Minibinder design against a marine prolyl 4-hydroxylase domain protein

The target is a prolyl 4-hydroxylase alpha subunit Fe(2+) 2OG dioxygenase domain-containing protein from a marine metagenome. Its site consists mainly of two helical stretches and nearby loops, with a largely nonpolar centre and acidic edges. All structures and binding outcomes here are computed, and none has been measured.

Target sequence: MTVKILDNCCSPDSLDFLKLVATAADNWNLQYPIGIDETTGEEIPFEDKFLKLDIINNGIRNPYLAGLAMGLLIQIHEAGGQDLFIPEIWYCSISIKDKHRPDNIHIDHEASGPNSLANASDNFIKVMGVINSDWEEEWGGSFFHDGTSYYAKPTSFYIFDQLKPHAADEIFTDKKRLAIDFTVFRNQQSLEKVRSGWE

Starting binder, 83 residues in three helices and a short tail: TKEEIKELKAEARELKEEFAELFKEYKESGGDEEIYEKMKKVFKKFDEVMGKFFKALEEYGDVTEEEKKEFRKFYKELWNPFN

Here is the predicted structure of the unmutated complex.
Amino acid sequence: MTVKILDNCCSPDSLDFLKLVATAADNWNLQYPIGIDETTGEEIPFEDKFLKLDIINNGIRNPYLAGLAMGLLIQIHEAGGQDLFIPEIWYCSISIKDKHRPDNIHIDHEASGPNSLANASDNFIKVMGVINSDWEEEWGGSFFHDGTSYYAKPTSFYIFDQLKPHAADEIFTDKKRLAIDFTVFRNQQSLEKVRSGWE
Amino acid sequence: TKEEIKELKAEARELKEEFAELFKEYKESGGDEEIYEKMKKVFKKFDEVMGKFFKALEEYGDVTEEEKKEFRKFYKELWNPFN
Repeated sequence: MTVKILDNCCSPDSLDFLKLVATAADNWNLQYPIGIDETTGEEIPFEDKFLKLDIINNGIRNPYLAGLAMGLLIQIHEAGGQDLFIPEIWYCSISIKDKHRPDNIHIDHEASGPNSLANASDNFIKVMGVINSDWEEEWGGSFFHDGTSYYAKPTSFYIFDQLKPHAADEIFTDKKRLAIDFTVFRNQQSLEKVRSGWE
Repeated sequence: TKEEIKELKAEARELKEEFAELFKEYKESGGDEEIYEKMKKVFKKFDEVMGKFFKALEEYGDVTEEEKKEFRKFYKELWNPFN
């Protein structure tokens, strides 16, 4: 499928609220094996890395943010996601990216199970959006997916197939881009199959 | 238990009201650091309450369709205190 953008799912104030709660969290992780500069053999400085805050990843990792994330997903679902997914979360995180670390084109899957290469597109779909309410398209960080770049302003959300090549486009500003990323169940059948013990 | 979940939802709603007032003050002040520190204390209480809430839900087991709708309404209330 191509990327779908659901516009105006929430208010800018709601994003400011979410960003404030997320930035107050004390359990941000450095998401990344430390990079090695191939020319020098030295570790890349912290500012060339991104941080990730797990909200739901094999269980609840951040209970208050998990409640907020569930509420946001329900609102996105009501705004136009009703035919695309059910508001049930497999995975949720918030990431910080900046201009010093370009994203690589990739696909998302696990080695086995319901989120594997063979199964992920049948069970899940991705929902993602920038949560900086003031983010501008000209600052970069648009969304590349399957040969096309898309821009969804803050308060709008991308819906996409995780098994198509995708990446965040280059960021040109010194500002840090925060984005919330969900993996959600496509339908009730997939949810029941996964919860009954996927083989 | 059902009673424990009901009490935790009520406690979360009280924290939401306290937080909504602080968030309004924070925005009006242009980001006053003292107000922000008060908000962080409320975030910690929220996190404790929601942690207990999710644990109680796990122990509760299967929910009816009506209960599922009520939980979804509750999550929306937490999400948008300033609709």

Each trial edits the parent sequence, meaning the best design so far. Edits always refer to binder residues and are dropped unless described as carried forward.

1. Variant: F43Y/D47E; predicted classification: affinity-reducing. In helix 2, Y43 gains a hydrogen bond to target N62 and a contact with A25 but leaves target L20. The longer E47 gives up the aspartate's packing on target P63 and Y64 and its hydrogen bond to the Y64 backbone. It also lies near target D26, where like charges may repel.

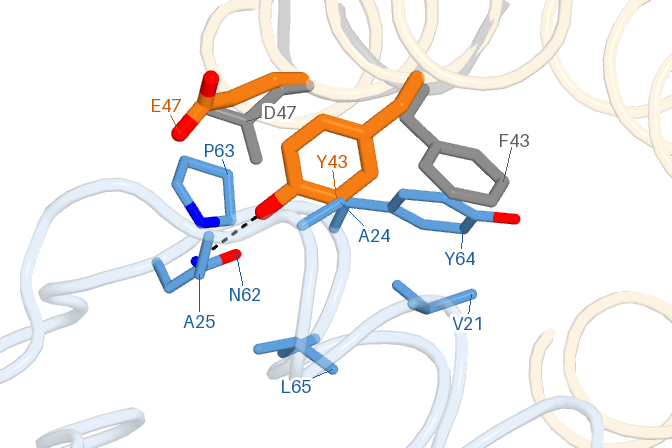
F43Y/D47E beside target V21, A24, N62, P63 and Y64, with old side chains gray, new ones orange and target residues blue. Each close-up shows one of several predicted models, with close polar atoms joined by dashes; the text counts only contacts that most of the models share.

2. With D47Y/N80Y, binding is expected to stay about level with the parent sequence. Y47 packs on target N62 and P63 in place of the backbone hydrogen bond. In the tail, Y80 loses the asparagine's hydrogen bonds to target S14 and Q75, while binder F82 reaches target F17. The new packing may offset the lost polar contacts.

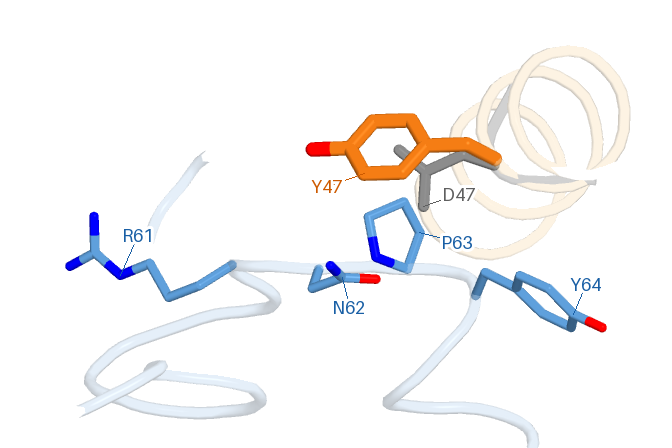
D47Y beside target R61, N62, P63 and Y64.

3. F54Y/L78A modifies the binder, and its predicted affinity falls sharply. The variant has no reliable placement on the target. F54 in helix 2 normally rests on target I60, P63, A66 and M70, a nonpolar patch that may not accommodate a hydroxyl. L78 in helix 3 only grazes target F17 and L68, but shortening it could also disturb the binder's own packing.

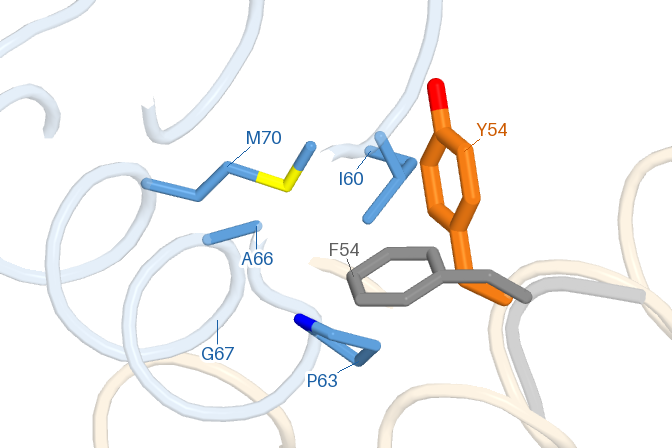
F54Y laid onto the parent sequence's pose, beside target I60, P63, A66 and M70.

4. According to the prediction, Y26R/K40P binds far worse than the parent sequence. Position 26 in helix 1 moves from target L20 to Y64, and position 40 in helix 2 moves from target A24 to G67 and M70. Such jumps suggest that the whole binder has shifted. Proline disrupts helices, and arginine replaces a ring suited to packing on leucine, so either edit could be responsible.

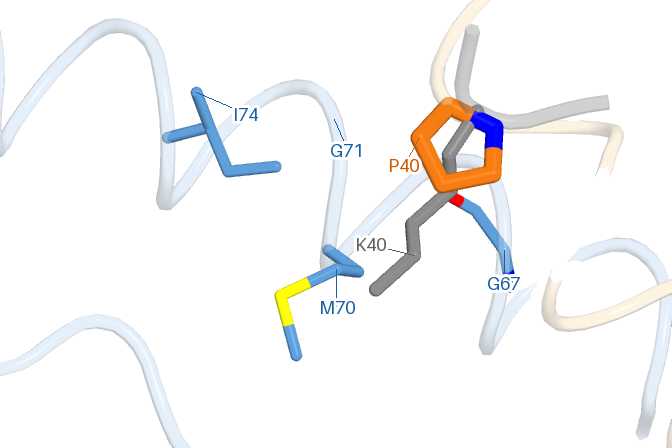
K40P beside target G67, M70, G71 and I74, with the old binder laid onto the new pose.

5. Of the parent sequence and Y26V/Y75I, the parent is predicted to be much the better binder. No dependable pose emerges for the variant. Binder Y26 had covered target L20, and Y75 in helix 3 had covered target M70 and I74. The smaller, beta-branched replacements have less reach and favor helices less, which may explain the loss.

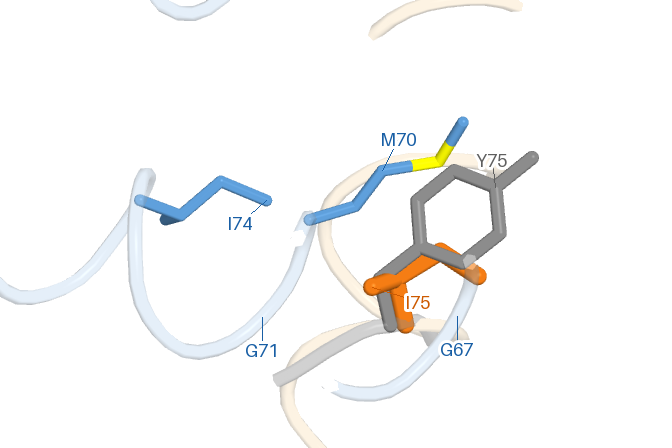
Y75I beside target G67, M70, G71 and I74.

6. Variant: W79Y/F82Y; predicted classification: strongly affinity-reducing. W79, at the end of helix 3, fills a pocket formed by target C10, S14, L18, G71 and L72 and hydrogen-bonds to target Q75. Y79 stays there but loses that bond and the C10 contact, and its hydroxyl may suit the mostly nonpolar pocket poorly. Y82 picks up target D13, while the binder's F54, R72 and K76 lose contacts with target M70, E88 and E78, respectively.

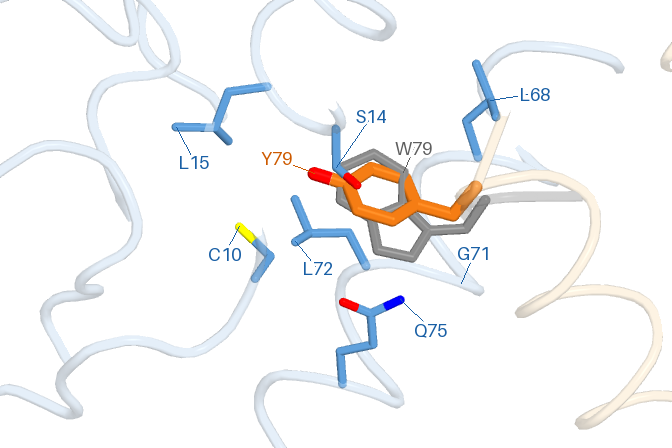
W79Y among target C10, S14, L68, G71, L72 and Q75.

7. With K76E/L78Y, binding is expected to drop far below that of the parent sequence. The binder cannot be placed with confidence. K76 in helix 3 had formed a salt bridge with target E78, so glutamate probably turns attraction into repulsion. Y78 adds a bulky ring where leucine lightly brushed the target, and crowding may contribute.

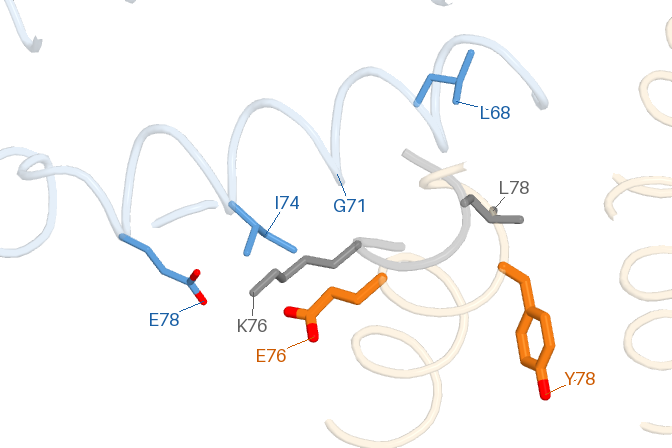
K76E/L78Y beside target L68, G71, I74 and E78.

8. K76I/F82V leaves predicted affinity roughly steady. I76 still packs on target I74 but cannot form the salt bridge with target E78, and binder R72 loses target P87 and E88. Position 82 makes no lasting contact before or after. Both salt bridges therefore appear dispensable in this variant, perhaps because they are exposed to water.

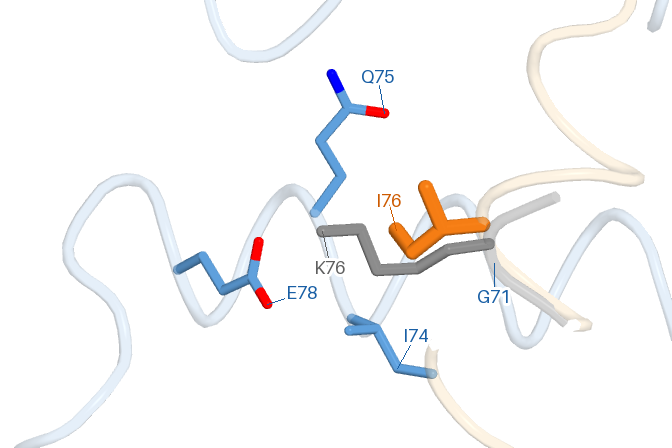
K76I beside target G71, I74, Q75 and E78.

9. According to the prediction, G51E/W79F binds better than the parent sequence. E51 packs on target P63, which glycine scarcely reached, and should also steady helix 2. F79 keeps the tryptophan's pocket contacts and packs on target Q75 in place of the side-chain hydrogen bond. Binder Y75 and L78 gain target G67, and binder K76 gains Q75, suggesting that the smaller nonpolar ring lets helix 3 sit closer. The edits' shares cannot be separated, and both are carried forward.

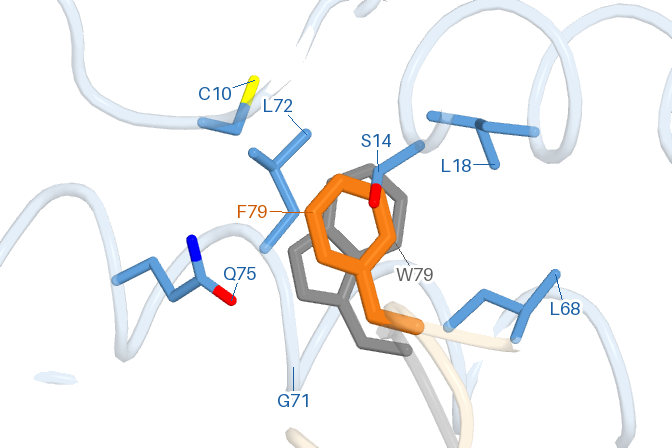
W79F among target C10, S14, L18, G71, L72 and Q75.

10. Between the parent sequence and F79R/N80L, the prediction heavily favors the parent. The variant finds no convincing pose. Arginine would bring a charge into the pocket lined by target L18 and L72, which is probably costly. Leucine also cannot make the hydrogen bonds from binder N80 to target S14 and Q75, although trial 2 tolerates their loss.

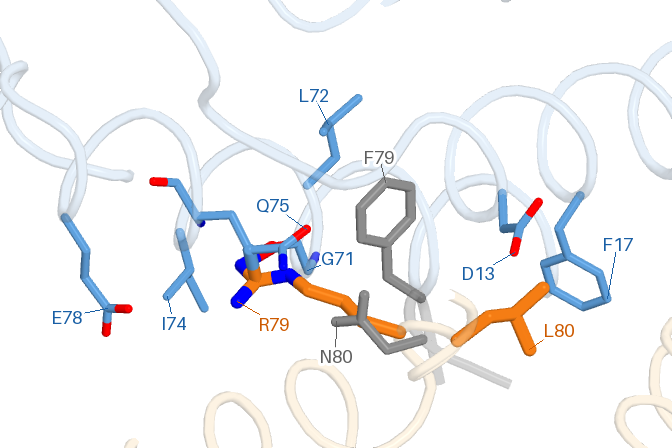
F79R/N80L beside target D13, F17, G71, L72 and Q75.

11. Variant: F46M/E48V; predicted classification: affinity-enhancing. In helix 2, M46 packs on target Y64 as phenylalanine did, and position 48 has no stable target contact in either form. Binder F19 moves from target V21 to Y64, binder D47 gains packing on Y64, and binder K40 gains it on target A24. Flexible methionine may help its neighbours settle around Y64, but the contacts do not show which edit matters. Both are carried forward.

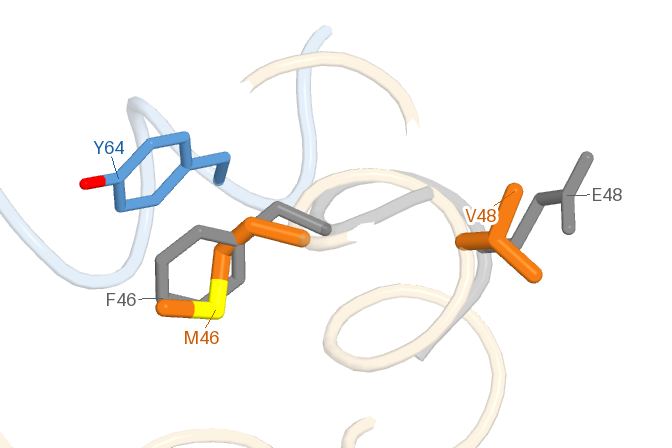
F46M/E48V with target Y64.

12. With F19L/Y75L, binding is expected to remain close to that of the parent sequence. L19 in helix 1 keeps target F17 and Y64, while L75 keeps target M70 and I74 and adds G67. Binder D47 loses packing on target P63 and Y64 as small gains appear elsewhere. Leucine seems adequate at both positions, so the loss in trial 5 probably reflects isoleucine's shape or Y26V more than any need for a ring at 75.

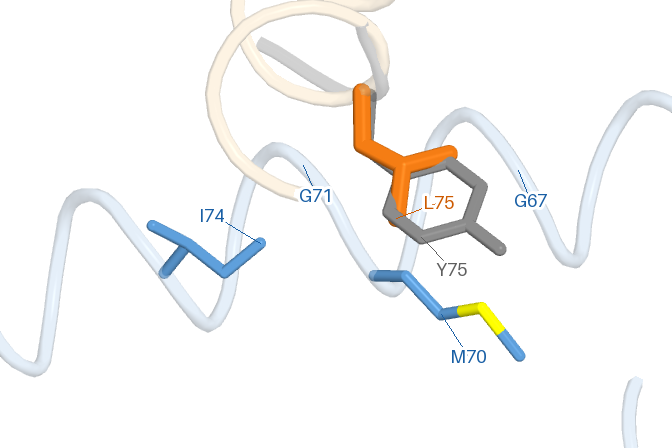
Y75L beside target G67, M70, G71 and I74.

13. N80S/F82E alters the tail, and predicted affinity holds about steady. S80 only brushes target S14, losing the asparagine's hydrogen bonds, and binder F79 loses its backbone bond to S14. E82 replaces packing on target D13 with a nearby like charge. Binder F23, K27 and P81 gain packing on D13, which may compensate, and the tail may be mobile enough to limit repulsion.

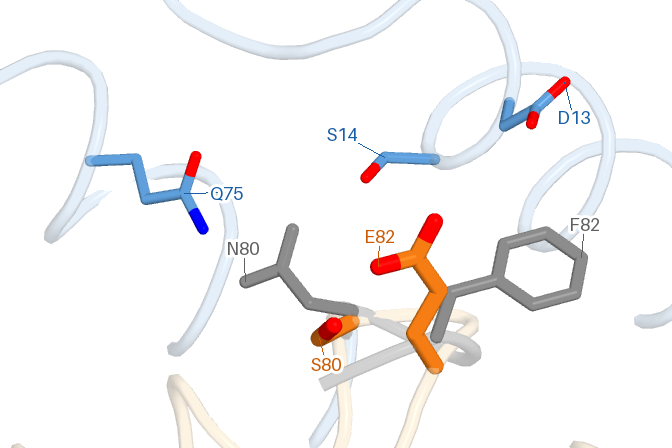
N80S/F82E beside target D13, S14 and Q75.

14. According to the prediction, F23E/K76V binds worse than the parent sequence. F23 in helix 1 had packed on target D16, F17 and L20, whereas E23 retains only L20, and binder K27 loses its salt bridge to target D13. V76 keeps target I74 and Q75 but loses E78. Since trial 8 tolerates losing the E78 bridge, replacing a ring with an acid near the target's aspartates is the likelier cause.

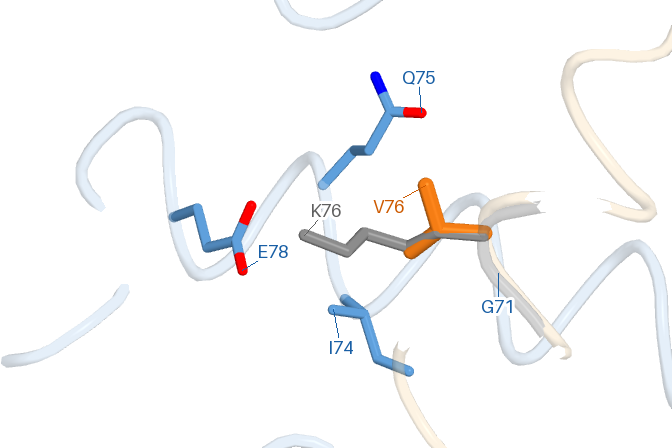
K76V beside target G71, I74, Q75 and E78.

15. Of the parent sequence and K27F/F79H, the parent is the better predicted binder by a wide margin. The variant's placement is uncertain. F27 in helix 1 cannot form the lysine's salt bridge with target D13. Histidine keeps a ring at 79 but is smaller and more polar than phenylalanine, and probably fits the pocket by target L18 and L72 less well.

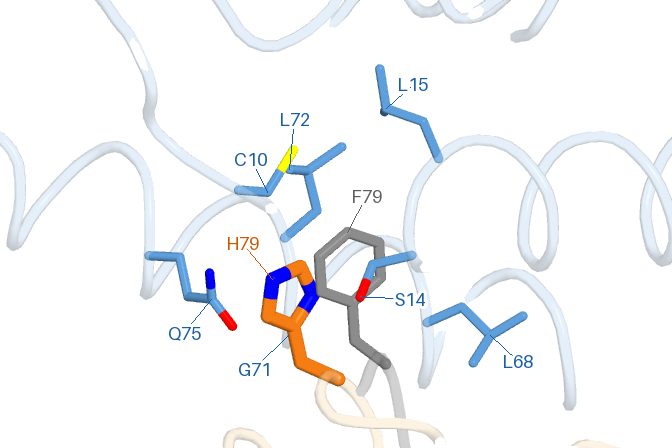
F79H laid onto the parent sequence's pose, among target C10, S14, G71, L72 and Q75.

16. Variant: F43V/M50R; predicted classification: strongly affinity-reducing. No trustworthy pose is found. Binder F43 spans target F17, L20, V21, A24 and Y64, a surface valine is probably too short to cover. R50, also in helix 2, would put a charge where methionine packs on target P63 and Y64.

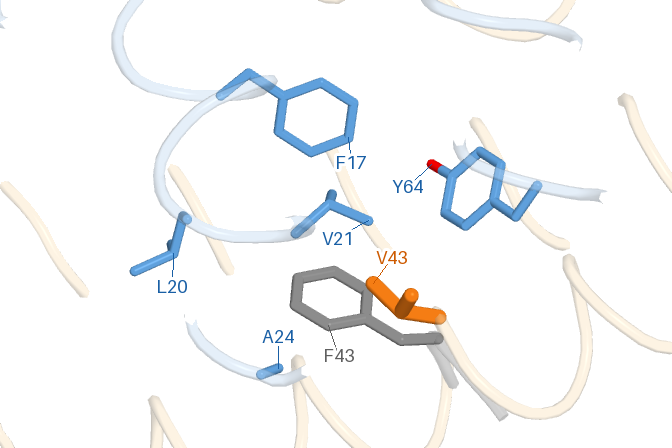
F43V laid onto the parent sequence's pose, beside target F17, L20, V21, A24 and Y64.

The best design overall is the trial 11 variant, which carries F46M/E48V/G51E/W79F. It has a confidently modelled interface and is predicted to bind far better than the starting binder.

Final sequence: TKEEIKELKAEARELKEEFAELFKEYKESGGDEEIYEKMKKVFKKMDVVMEKFFKALEEYGDVTEEEKKEFRKFYKELFNPFN

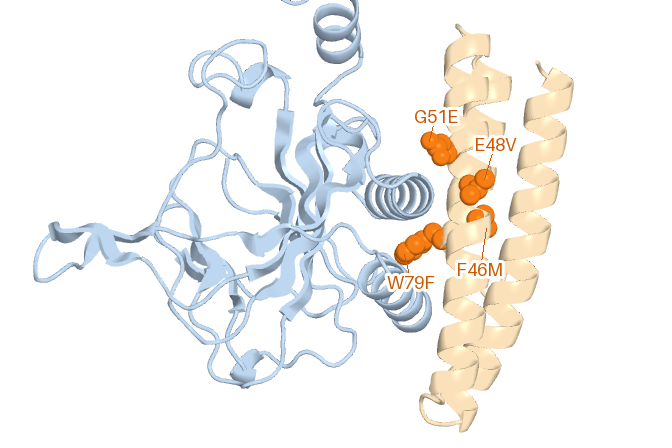
The final complex, with the target pale blue, the binder pale orange and side chains that differ from the start as orange spheres.

Because every trial pairs two edits, preferences at single positions are inferences. The predictions favor broad nonpolar coverage of this target. Binder F23, Y26 and F43 supply large rings over target F17 and L20, M46 and M50 supply flexible packing around target Y64, and F54 covers the patch from target I60 to M70. Position 79 favors a largely nonpolar ring in the pocket by target L18 and L72, with phenylalanine in the best design. Leucine serves about as well as the original rings at binder positions 19 and 75, and the best design pairs E51 with target P63.

Polar contacts at the rim appear more negotiable, including the salt bridges from binder R72 and K76 and the contacts of tail positions 80 and 82. The predictions disfavor variants with polar or charged groups at binder positions 43, 50, 54 or 79, valine at 26 or 43, replacements for L78, or proline within helix 2. They also disfavor those placing glutamate at 23, 47 or 76, near the target's own acidic residues.